Designing a minibinder against an AraC family regulator

The site on this AraC family transcriptional regulator from Eubacterium limosum poses a problem of mixed chemistry. Aromatic and aliphatic side chains lie beside loops rich in polar and charged groups, so a binder must cover greasy surface while finding partners for the polar atoms it takes out of water.

The target sequence, which may be one domain of the protein: MHYEITELSPRTITGITARNNNFSPGSAEVIGGLWQQLYNGVYLGIPDKVNSRTIALYNHYESDEKGDYDITVGCETAPSAPLPQGLSVQTIPGGRYARFRVQGDVQSAVTDFWQALWQLPLDRRFEADFEEYTGTDPQNMTIDIYISLR

The starting 65-residue minibinder: MKFELIFYAKAKKTGKKIRFRFVLEKDNLTDDDIELVERIFQMHYYFDNKNDTVTDESIKIKRLQ

Folding the sequences together gives this model.
């Protein structure tokens, strides 16, 4: 599994957020529900998007991948963007990240990535991890996945 | 100002005709806006139709008063 270490500046994400746990019943449905809401109206309603890309942000980890975390689906927005009722704003902190690039079907490529990541001896910080989606064809998306490092 | 965007396409698996209509309220319609609505159309269809996709896409854009 190939990745590049990169330093990021802080970024602002506006979207819809839910609390999740990978070991709870229905955890996949929590994430899928956020994507459904995004594409059923929320996406158009996010103000001051800096680009057309969509983002899944995992943050506010209770511990590691076994604990509770927040999941936000949305877009990068200007830091000064207004916050519509029902949406949340999140910050991707600056710092060191491992950047992976995956390409393919929007569902299977991401699932396969996370399964492989959990086997990788990476010094993860568990502060903020995010997926950035490019393209319009759900069977042929480019997905950059950033994993925060210590 | 309001813009009406209508996407026409065919289901890849069945050939069935597809029509999606969007209305955006913006001062100007940009290429990023069009790509955003294109992604909504494609992803919405994909998730709602057992991961089928579309072919033969076209778009009609009209400014509404």
């Amino acid at each position: 599994m190939h990745y590049e270490i990169t330093e990021l500046s802080p970024r602002t994400i506006t979207g819809i957020t839910a609390r999740n746990n990978n070991f709870s019943p229905g955890s996949a449905e929590v994430i899928g529900g956020l994507w459904q809401q995004l594409y059923n109206g929320v996406y158009l309603g996010i103000p001051d998007k800096v680009n057309s890309r969509t983002i899944a942000l995992y943050n506010h980890y209770e511990s590691d991948e076994k604990g509770d975390y927040d999941i936000t689906v949305g877009c990068e927005t200007a830091p000064s963007a207004p916050l519509p009722q029902g949406l949340s704003v999140q910050t991707i902190p600056g710092g060191r990240y491992a950047r992976f690039r995956v390409q393919g079907d929007v569902q299977s490529a991401v699932t396969d990535f996370w399964q492989a990541l959990w086997q990788l001896p990476l010094d993860r910080r568990f502060e903020a991890d995010f997926e950035e989606y490019t393209g319009t064809d759900p069977q042929n998306m480019t997905i950059d996945i950033y994993i925060s490092l210590r | 100002m309001k813009f009406e965007l209508i996407f026409y396409a065919k289901a890849k698996k069945t050939g069935k005709k597809i029509r999606f209509r969007f209305v955006l309220e913006k001062d100007n319609l940009t290429d990023d806006d069009i790509e955003l609505v294109e992604r909504i159309f494609q992803m919405h269809y994909y998730f709602d139709n057992k991961n089928d996709t579309v072919t033969d896409e076209s778009i009609k854009i009209k400014r509404l008063q």

All structures and effects on binding described here are computational predictions, and none is measured. Every swap is in the binder, and each trial is made on, and compared with, the best design so far.

Trial 1. What happens when E35L, E38G and I40L enter the binder's first helix together? Result: computed binding goes down, and the swaps are dropped. Originally, binder Glu35 hydrogen-bonds to target Ser52, Glu38 rests against target Thr136, and Ile40 covers target Tyr43 and Leu44. The variant cannot be placed reliably. Losing a hydrogen bond or loosening the helix with glycine could each contribute.

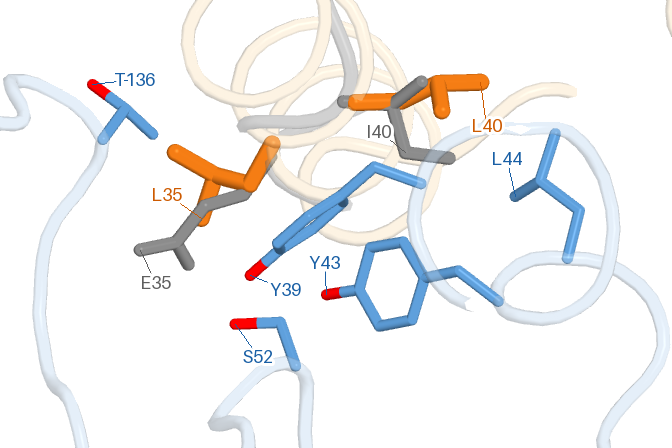
I40L and E35L near target Tyr43, Leu44 and Ser52, with old side chains gray, new ones orange and target residues blue. In every panel, a dashed line is a polar contact in that particular model; the description keeps to bonds found in a majority of the models.

Trial 2. How does the binder respond to L24H in its second strand and R39W in the helix? Result: predicted affinity falls sharply, so neither is kept. Binder Leu24 starts against target Leu44. Binder Arg39 lies along target Tyr39 and Tyr43, hydrogen-bonding to Tyr43 and the backbone of target Ser52 and Gly135. No dependable pose emerges. Tryptophan probably cannot reproduce that polar network, though histidine also makes a leucine contact less greasy.

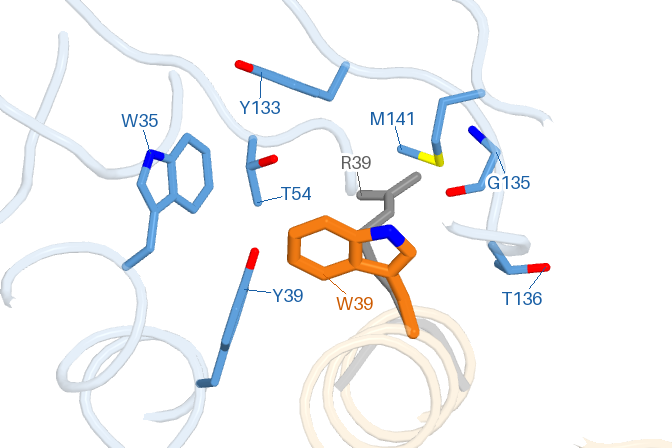
R39W among target Trp35, Tyr39, Gly135 and Met141.

Trial 3. What does Y46Q do alone, farther along the helix? Result: the swap is predicted to be very harmful and is discarded. Binder Tyr46 hydrogen-bonds to target Asp105 and spreads over target Val106, Gln107 and Pro138. With glutamine, the binder's position becomes uncertain. Glutamine can also form hydrogen bonds, which suggests that the broad ring is what is missed.

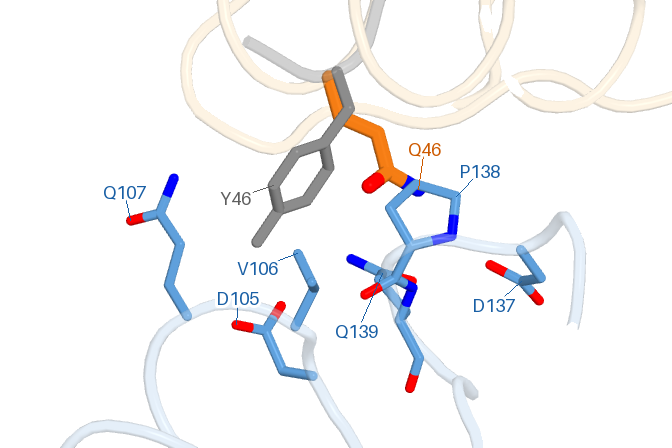
Y46Q laid onto the earlier design's pose, beside target Asp105, Val106, Gln107 and Pro138.

Trial 4. What follows from E35A in the helix and N51H in a loop? Result: the modelled interface deteriorates, and the starting design stays. Binder Ala35 loses the bond to target Ser52 and only grazes target Thr136, while His51 settles against target Gln107, which the asparagine merely brushed. Binder Arg39 trades its bond to target Tyr43 for one to the target Tyr133 backbone. The lost bonds may outweigh the gains, but neither swap is isolated.

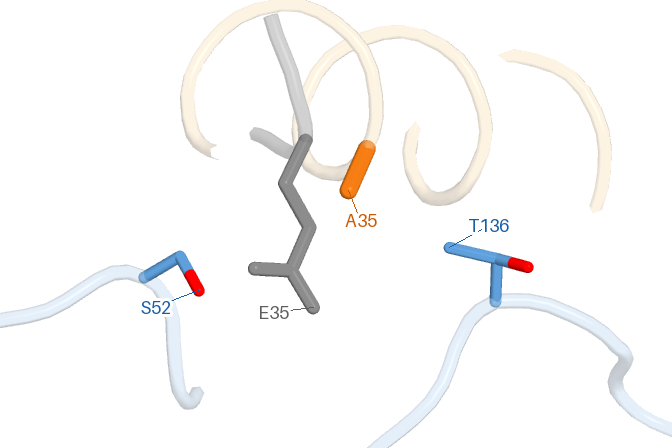
E35A near target Ser52 and Thr136.

Trial 5. How does M43I, an exchange of hydrophobic residues in the helix, fare? Result: computed binding goes down, so methionine remains. Like binder Met43, isoleucine reaches target Tyr39, Val106 and Pro138, and it adds target Met141. These contacts do not explain the decline. The stiffer, branched chain may disturb its neighbors, since binder Arg39 slips off target Tyr39 and binder Tyr46 off target Gln107.

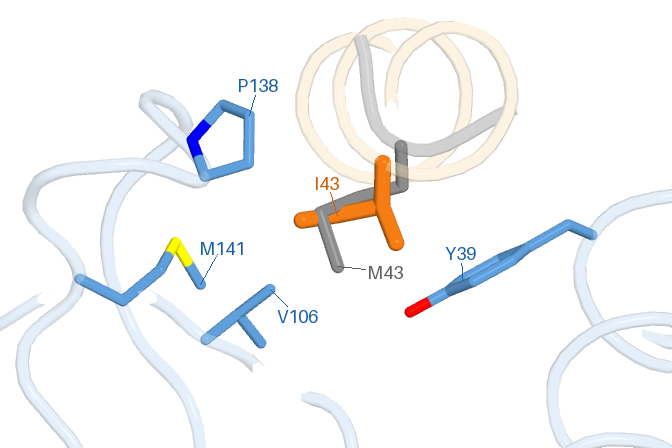
M43I among target Tyr39, Val106, Pro138 and Met141.

Trial 6. What is the effect of the helix swaps L36R, Y46L and F47L? Result: the predicted effect is strongly negative, and all are dropped. Beforehand, binder Leu36 lies against target Tyr43, Leu44 and Lys49, and binder Phe47 against target Tyr39. The variant finds no trustworthy placement. Removing the Tyr46 ring might suffice, as in trial 3, but a second ring also goes, and arginine brings positive charge near the target's lysine.

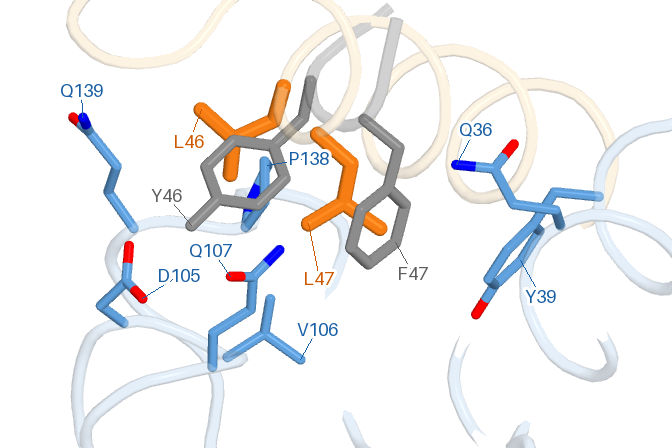
Y46L and F47L laid onto the earlier design's pose, near target Tyr39, Asp105, Val106 and Pro138.

Trial 7. What does D32I do early in the helix? Result: predicted affinity rises, making this the best design so far. Binder Asp32 only skims target Asn51 and Ser52, whereas isoleucine nestles against both. Even a polar loop offers carbon surface, and isoleucine probably covers it without the cost of stripping water from a charge. Elsewhere, binder Lys12 gains a salt bridge with target Asp137.

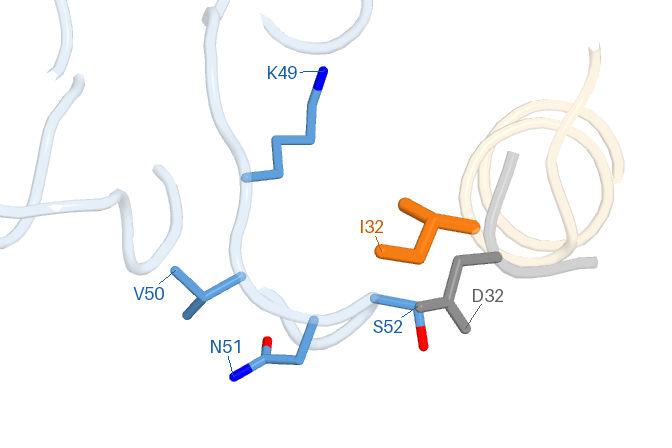
D32I beside target Lys49, Val50, Asn51 and Ser52.

Trial 8. What comes of T53H, in the loop after the helix? Result: the modelled interface deteriorates badly, and threonine stays. Histidine keeps binder Thr53's hydrogen bond to target Gln139 but loses its contact with target Pro138. The Lys12 salt bridge disappears, as do binder Arg39's bond to target Tyr43 and its contact with target Met141. The bulkier ring may shift how the whole binder sits.

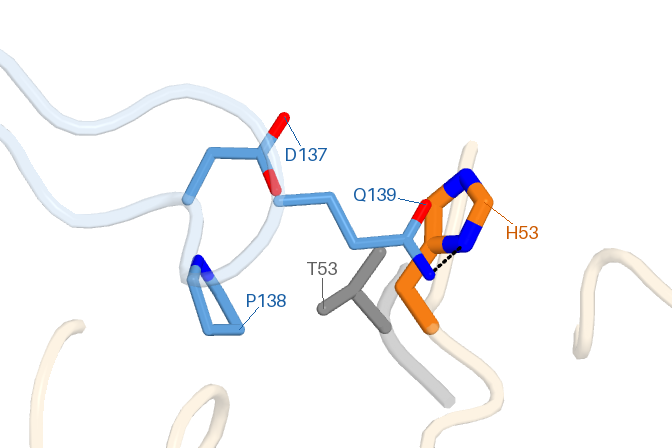
T53H beside target Asp137, Pro138 and Gln139.

Trial 9. How do V37W and R39M act together in the helix? Result: computed binding goes down steeply, and both are discarded. Binder Trp37 leans on target Leu44, which valine scarcely reached, but binder Leu36 loses that same contact. Binder Met39 touches target Tyr43 and makes none of arginine's hydrogen bonds. The missing bonds, crowding by tryptophan, or both could be responsible.

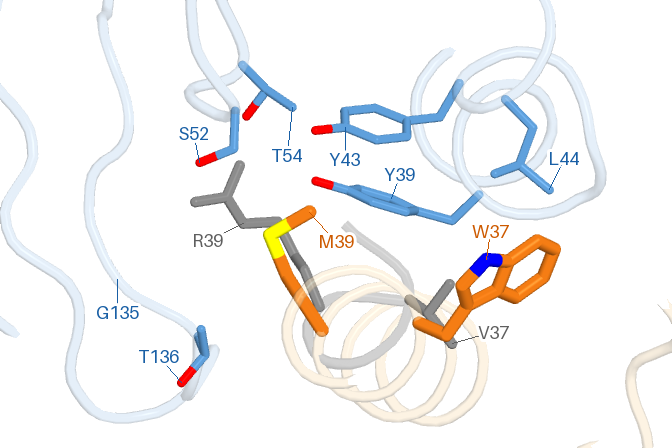
R39M and V37W near target Tyr39, Tyr43, Leu44 and Ser52.

Trial 10. What about E35K with R39Y, a helical turn apart? Result: the pair is predicted to be very harmful and is not kept. Binder Glu35 and Arg39 both hydrogen-bond to target Ser52 beforehand, and the variant's contacts are too uncertain to read. Lysine reverses a charge and tyrosine replaces a flexible hydrogen-bond donor with a rigid ring, so either could upset this polar patch.

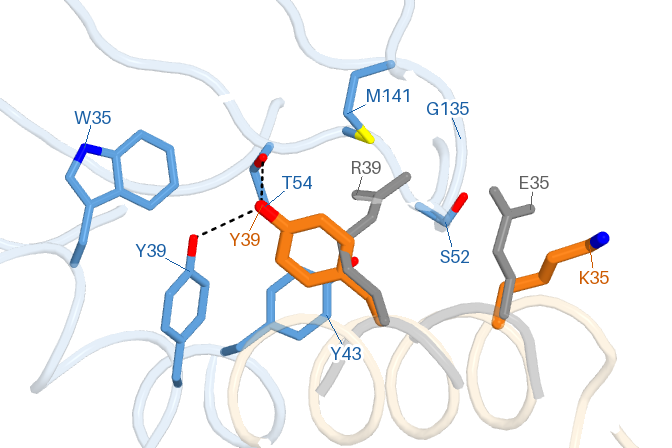
R39Y and E35K near target Tyr39, Tyr43, Ser52 and Gly135.

Trial 11. What happens when R39M is paired with Q42Y in the helix? Result: predicted affinity holds about level, and the best design so far is unchanged. Binder Met39 again lacks arginine's bonds and now meets target Thr136. Binder Tyr42 keeps glutamine's contacts with target Thr136 and Pro138 and extends to Asp137, though the Lys12 salt bridge goes. The ring may compensate for the losses. Evidently, losing Arg39 need not be costly in every setting.

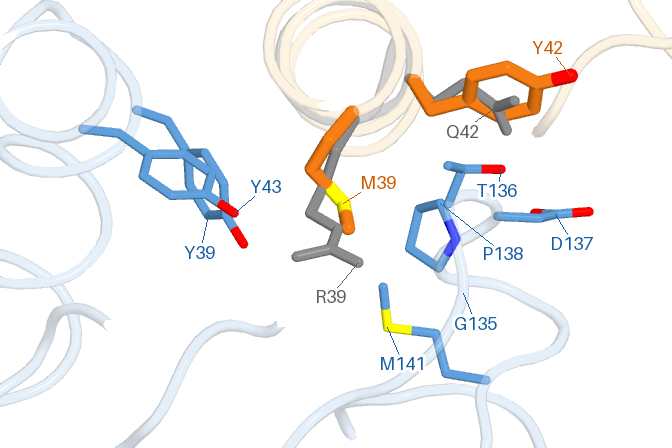
R39M and Q42Y near target Tyr43, Thr136, Asp137 and Pro138.

Trial 12. How does the design take I32P and M43E in the helix, plus D52Y in the loop? Result: the predicted effect is strongly negative, with no reliable pose, and none is retained. Proline removes the isoleucine gained in trial 7 and may distort the helix. Glutamate puts a charge where binder Met43 meets target Tyr39, Pro138 and Met141, which is probably costly. Binder Asp52 only brushes target Gln139, and its replacement's share is unknown.

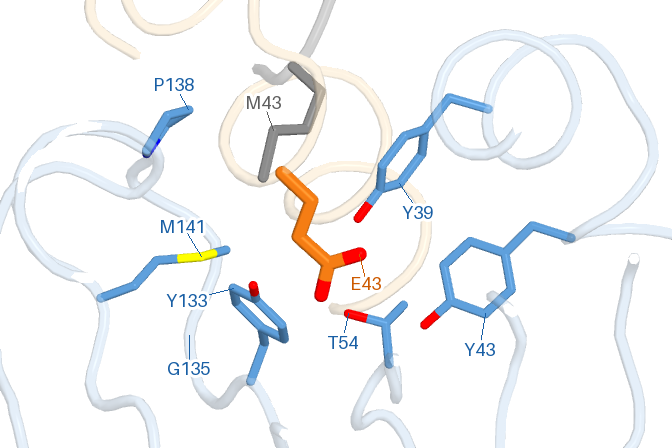
M43E laid onto the earlier design's pose, among target Tyr39, Pro138 and Met141.

Trial 13. What does F22T do in the second strand? Result: the swap is predicted to be roughly harmless, but it is not adopted. Binder Phe22 rests on target Leu44, while threonine makes no lasting contact. The Lys12 salt bridge and binder Thr53's bond to target Gln139 also lapse, suggesting that none of these interactions is essential here.

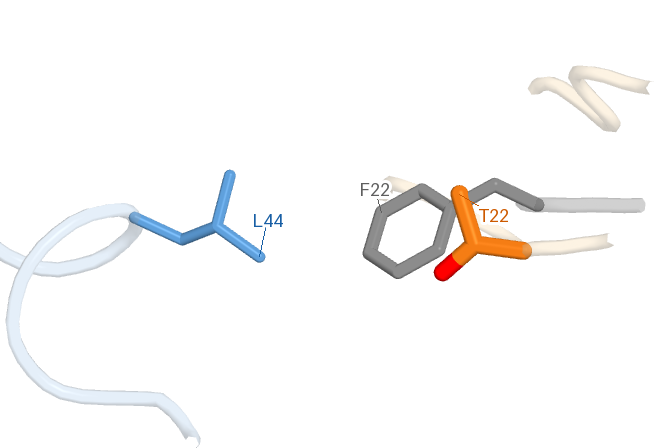
F22T near target Leu44.

Trial 14. What follows from H44R in the helix and T53A in the loop? Result: the modelled interface improves, and both swaps carry forward. Binder Arg44 keeps histidine's hydrogen bond to the target Tyr39 backbone but lacks the one to target Asn40. Binder Ala53 still touches target Gln139, giving up the bond to it and the contact with target Pro138. Binder Phe47 newly reaches target Gln36. The contacts hardly explain the gain, although a small residue at 53 may fit more easily, consistent with trial 8.

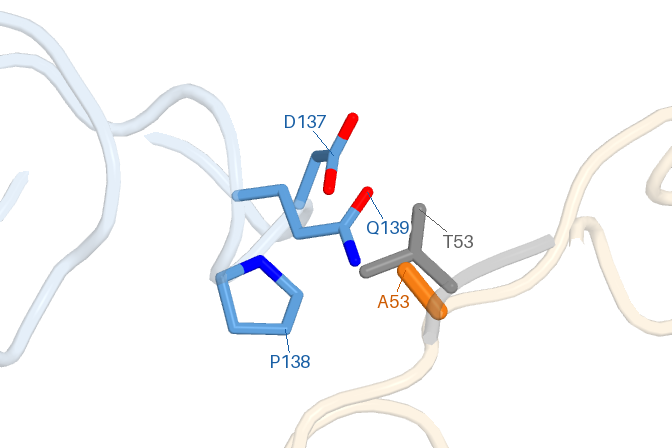
T53A beside target Asp137, Pro138 and Gln139.

Trial 15. What is the combined effect of K12R in a loop and L36S and D48N in the helix? Result: computed binding goes up, giving a new best design so far. Binder Arg12, like lysine, pairs with target Asp137 and hydrogen-bonds to target Gln139. Binder Ser36 gives up leucine's contacts with target Leu44 and Lys49 but stays against target Tyr43 and hydrogen-bonds to it. Binder residue 48 has no steady partner before or after. The new bond is a plausible cause, though no swap is isolated.

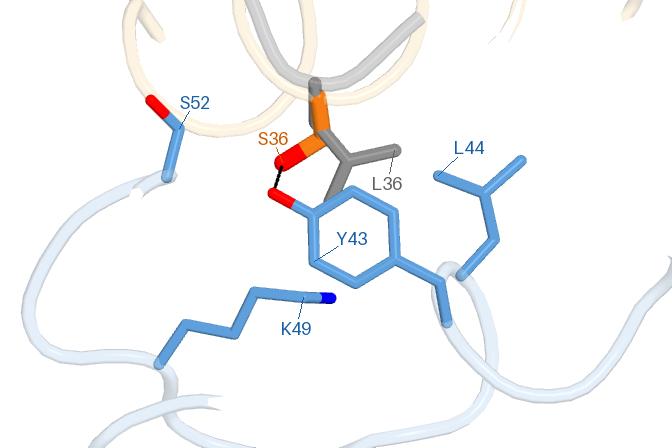
L36S near target Tyr43, Leu44, Lys49 and Ser52.

Trial 16. How does the strand swap F22I fare with the helix swaps E35M and Y46W? Result: computed binding is about unchanged, and the swaps are left out. Binder Ile22 and Met35 only graze target Leu44 and Ser52, respectively. Binder Trp46 loses the bond to target Asp105 yet still covers target Val106, Gln107 and Pro138, while binder Ile40 and Arg44 gain contact with target Tyr39. This suggests that the ring at 46 matters more than the hydroxyl.

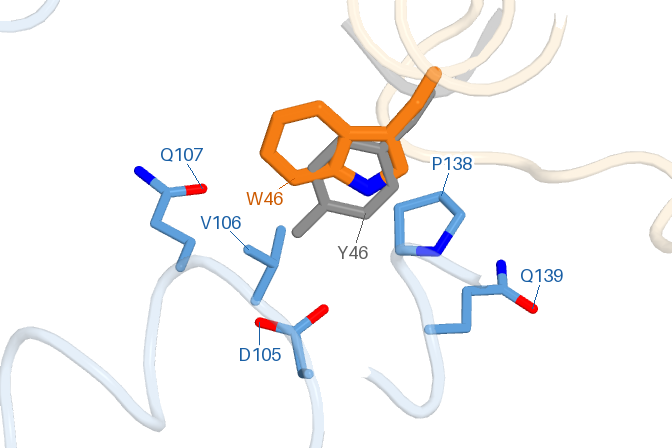
Y46W beside target Asp105, Val106, Gln107 and Pro138.

Trial 17. What do F47Y in the helix and N51G in the loop do? Result: predicted affinity falls, and both are dropped. Binder Tyr47 keeps phenylalanine's contact with target Tyr39 and adds target Trp35, while Gly51 preserves the backbone bond to target Gln139. The contacts leave the decline unexplained, though a buried hydroxyl or a floppier loop could contribute.

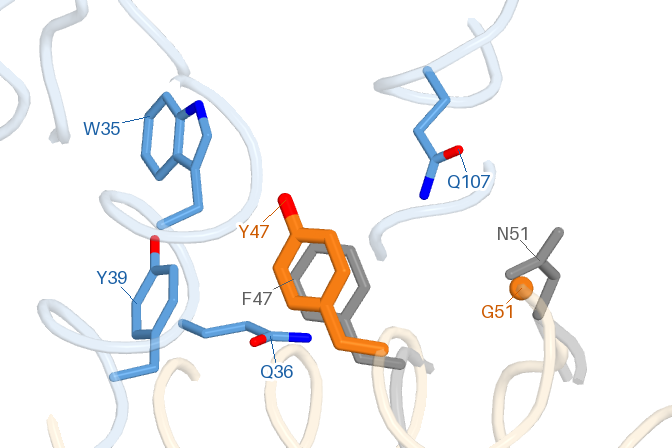
F47Y and N51G near target Trp35, Gln36, Tyr39 and Gln107.

The overall best comes from trial 15 and carries K12R, D32I, L36S, H44R, D48N and T53A. Its interface is modelled with confidence, and its predicted binding is far better than the starting design's.

The final sequence: MKFELIFYAKARKTGKKIRFRFVLEKDNLTDIDIESVERIFQMRYYFNNKNDAVTDESIKIKRLQ

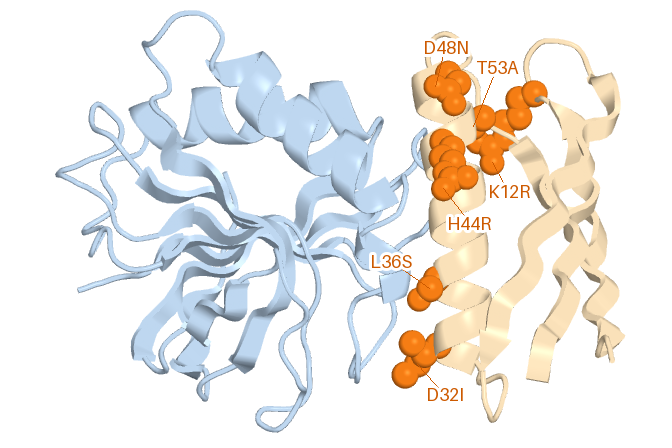
The final complex, with the target pale blue, the binder pale orange and side chains that differ from the start as orange spheres.

For this target, the predictions favor a helix with a hydrophobic center and well-placed polar groups. On the binder, they favor a large aromatic at 46 over target Val106, Gln107 and Pro138, methionine at 43 against target Tyr39 and Pro138, and isoleucine at 32 beside target Asn51. Binder Ile40 and Phe47 complete the cover of target Tyr43, Leu44 and Tyr39, though neither is tested alone.

Binder Arg39 supplies hydrogen bonds to the target backbone at Ser52, Tyr133 and Gly135, and its replacement breaks even only alongside Q42Y. Binder Ser36 near target Tyr43, Arg44 near target Tyr39 and Asn40, Arg12 near target Asp137, and a small Ala53 are favored as parts of combinations. Binder position 22 appears tolerant.

The predictions argue against losing the ring at 46, isoleucine at 43 and histidine at 53, and, less certainly, against a charge at 43 or a bulky ring at 39. An added contact does not by itself raise predicted affinity.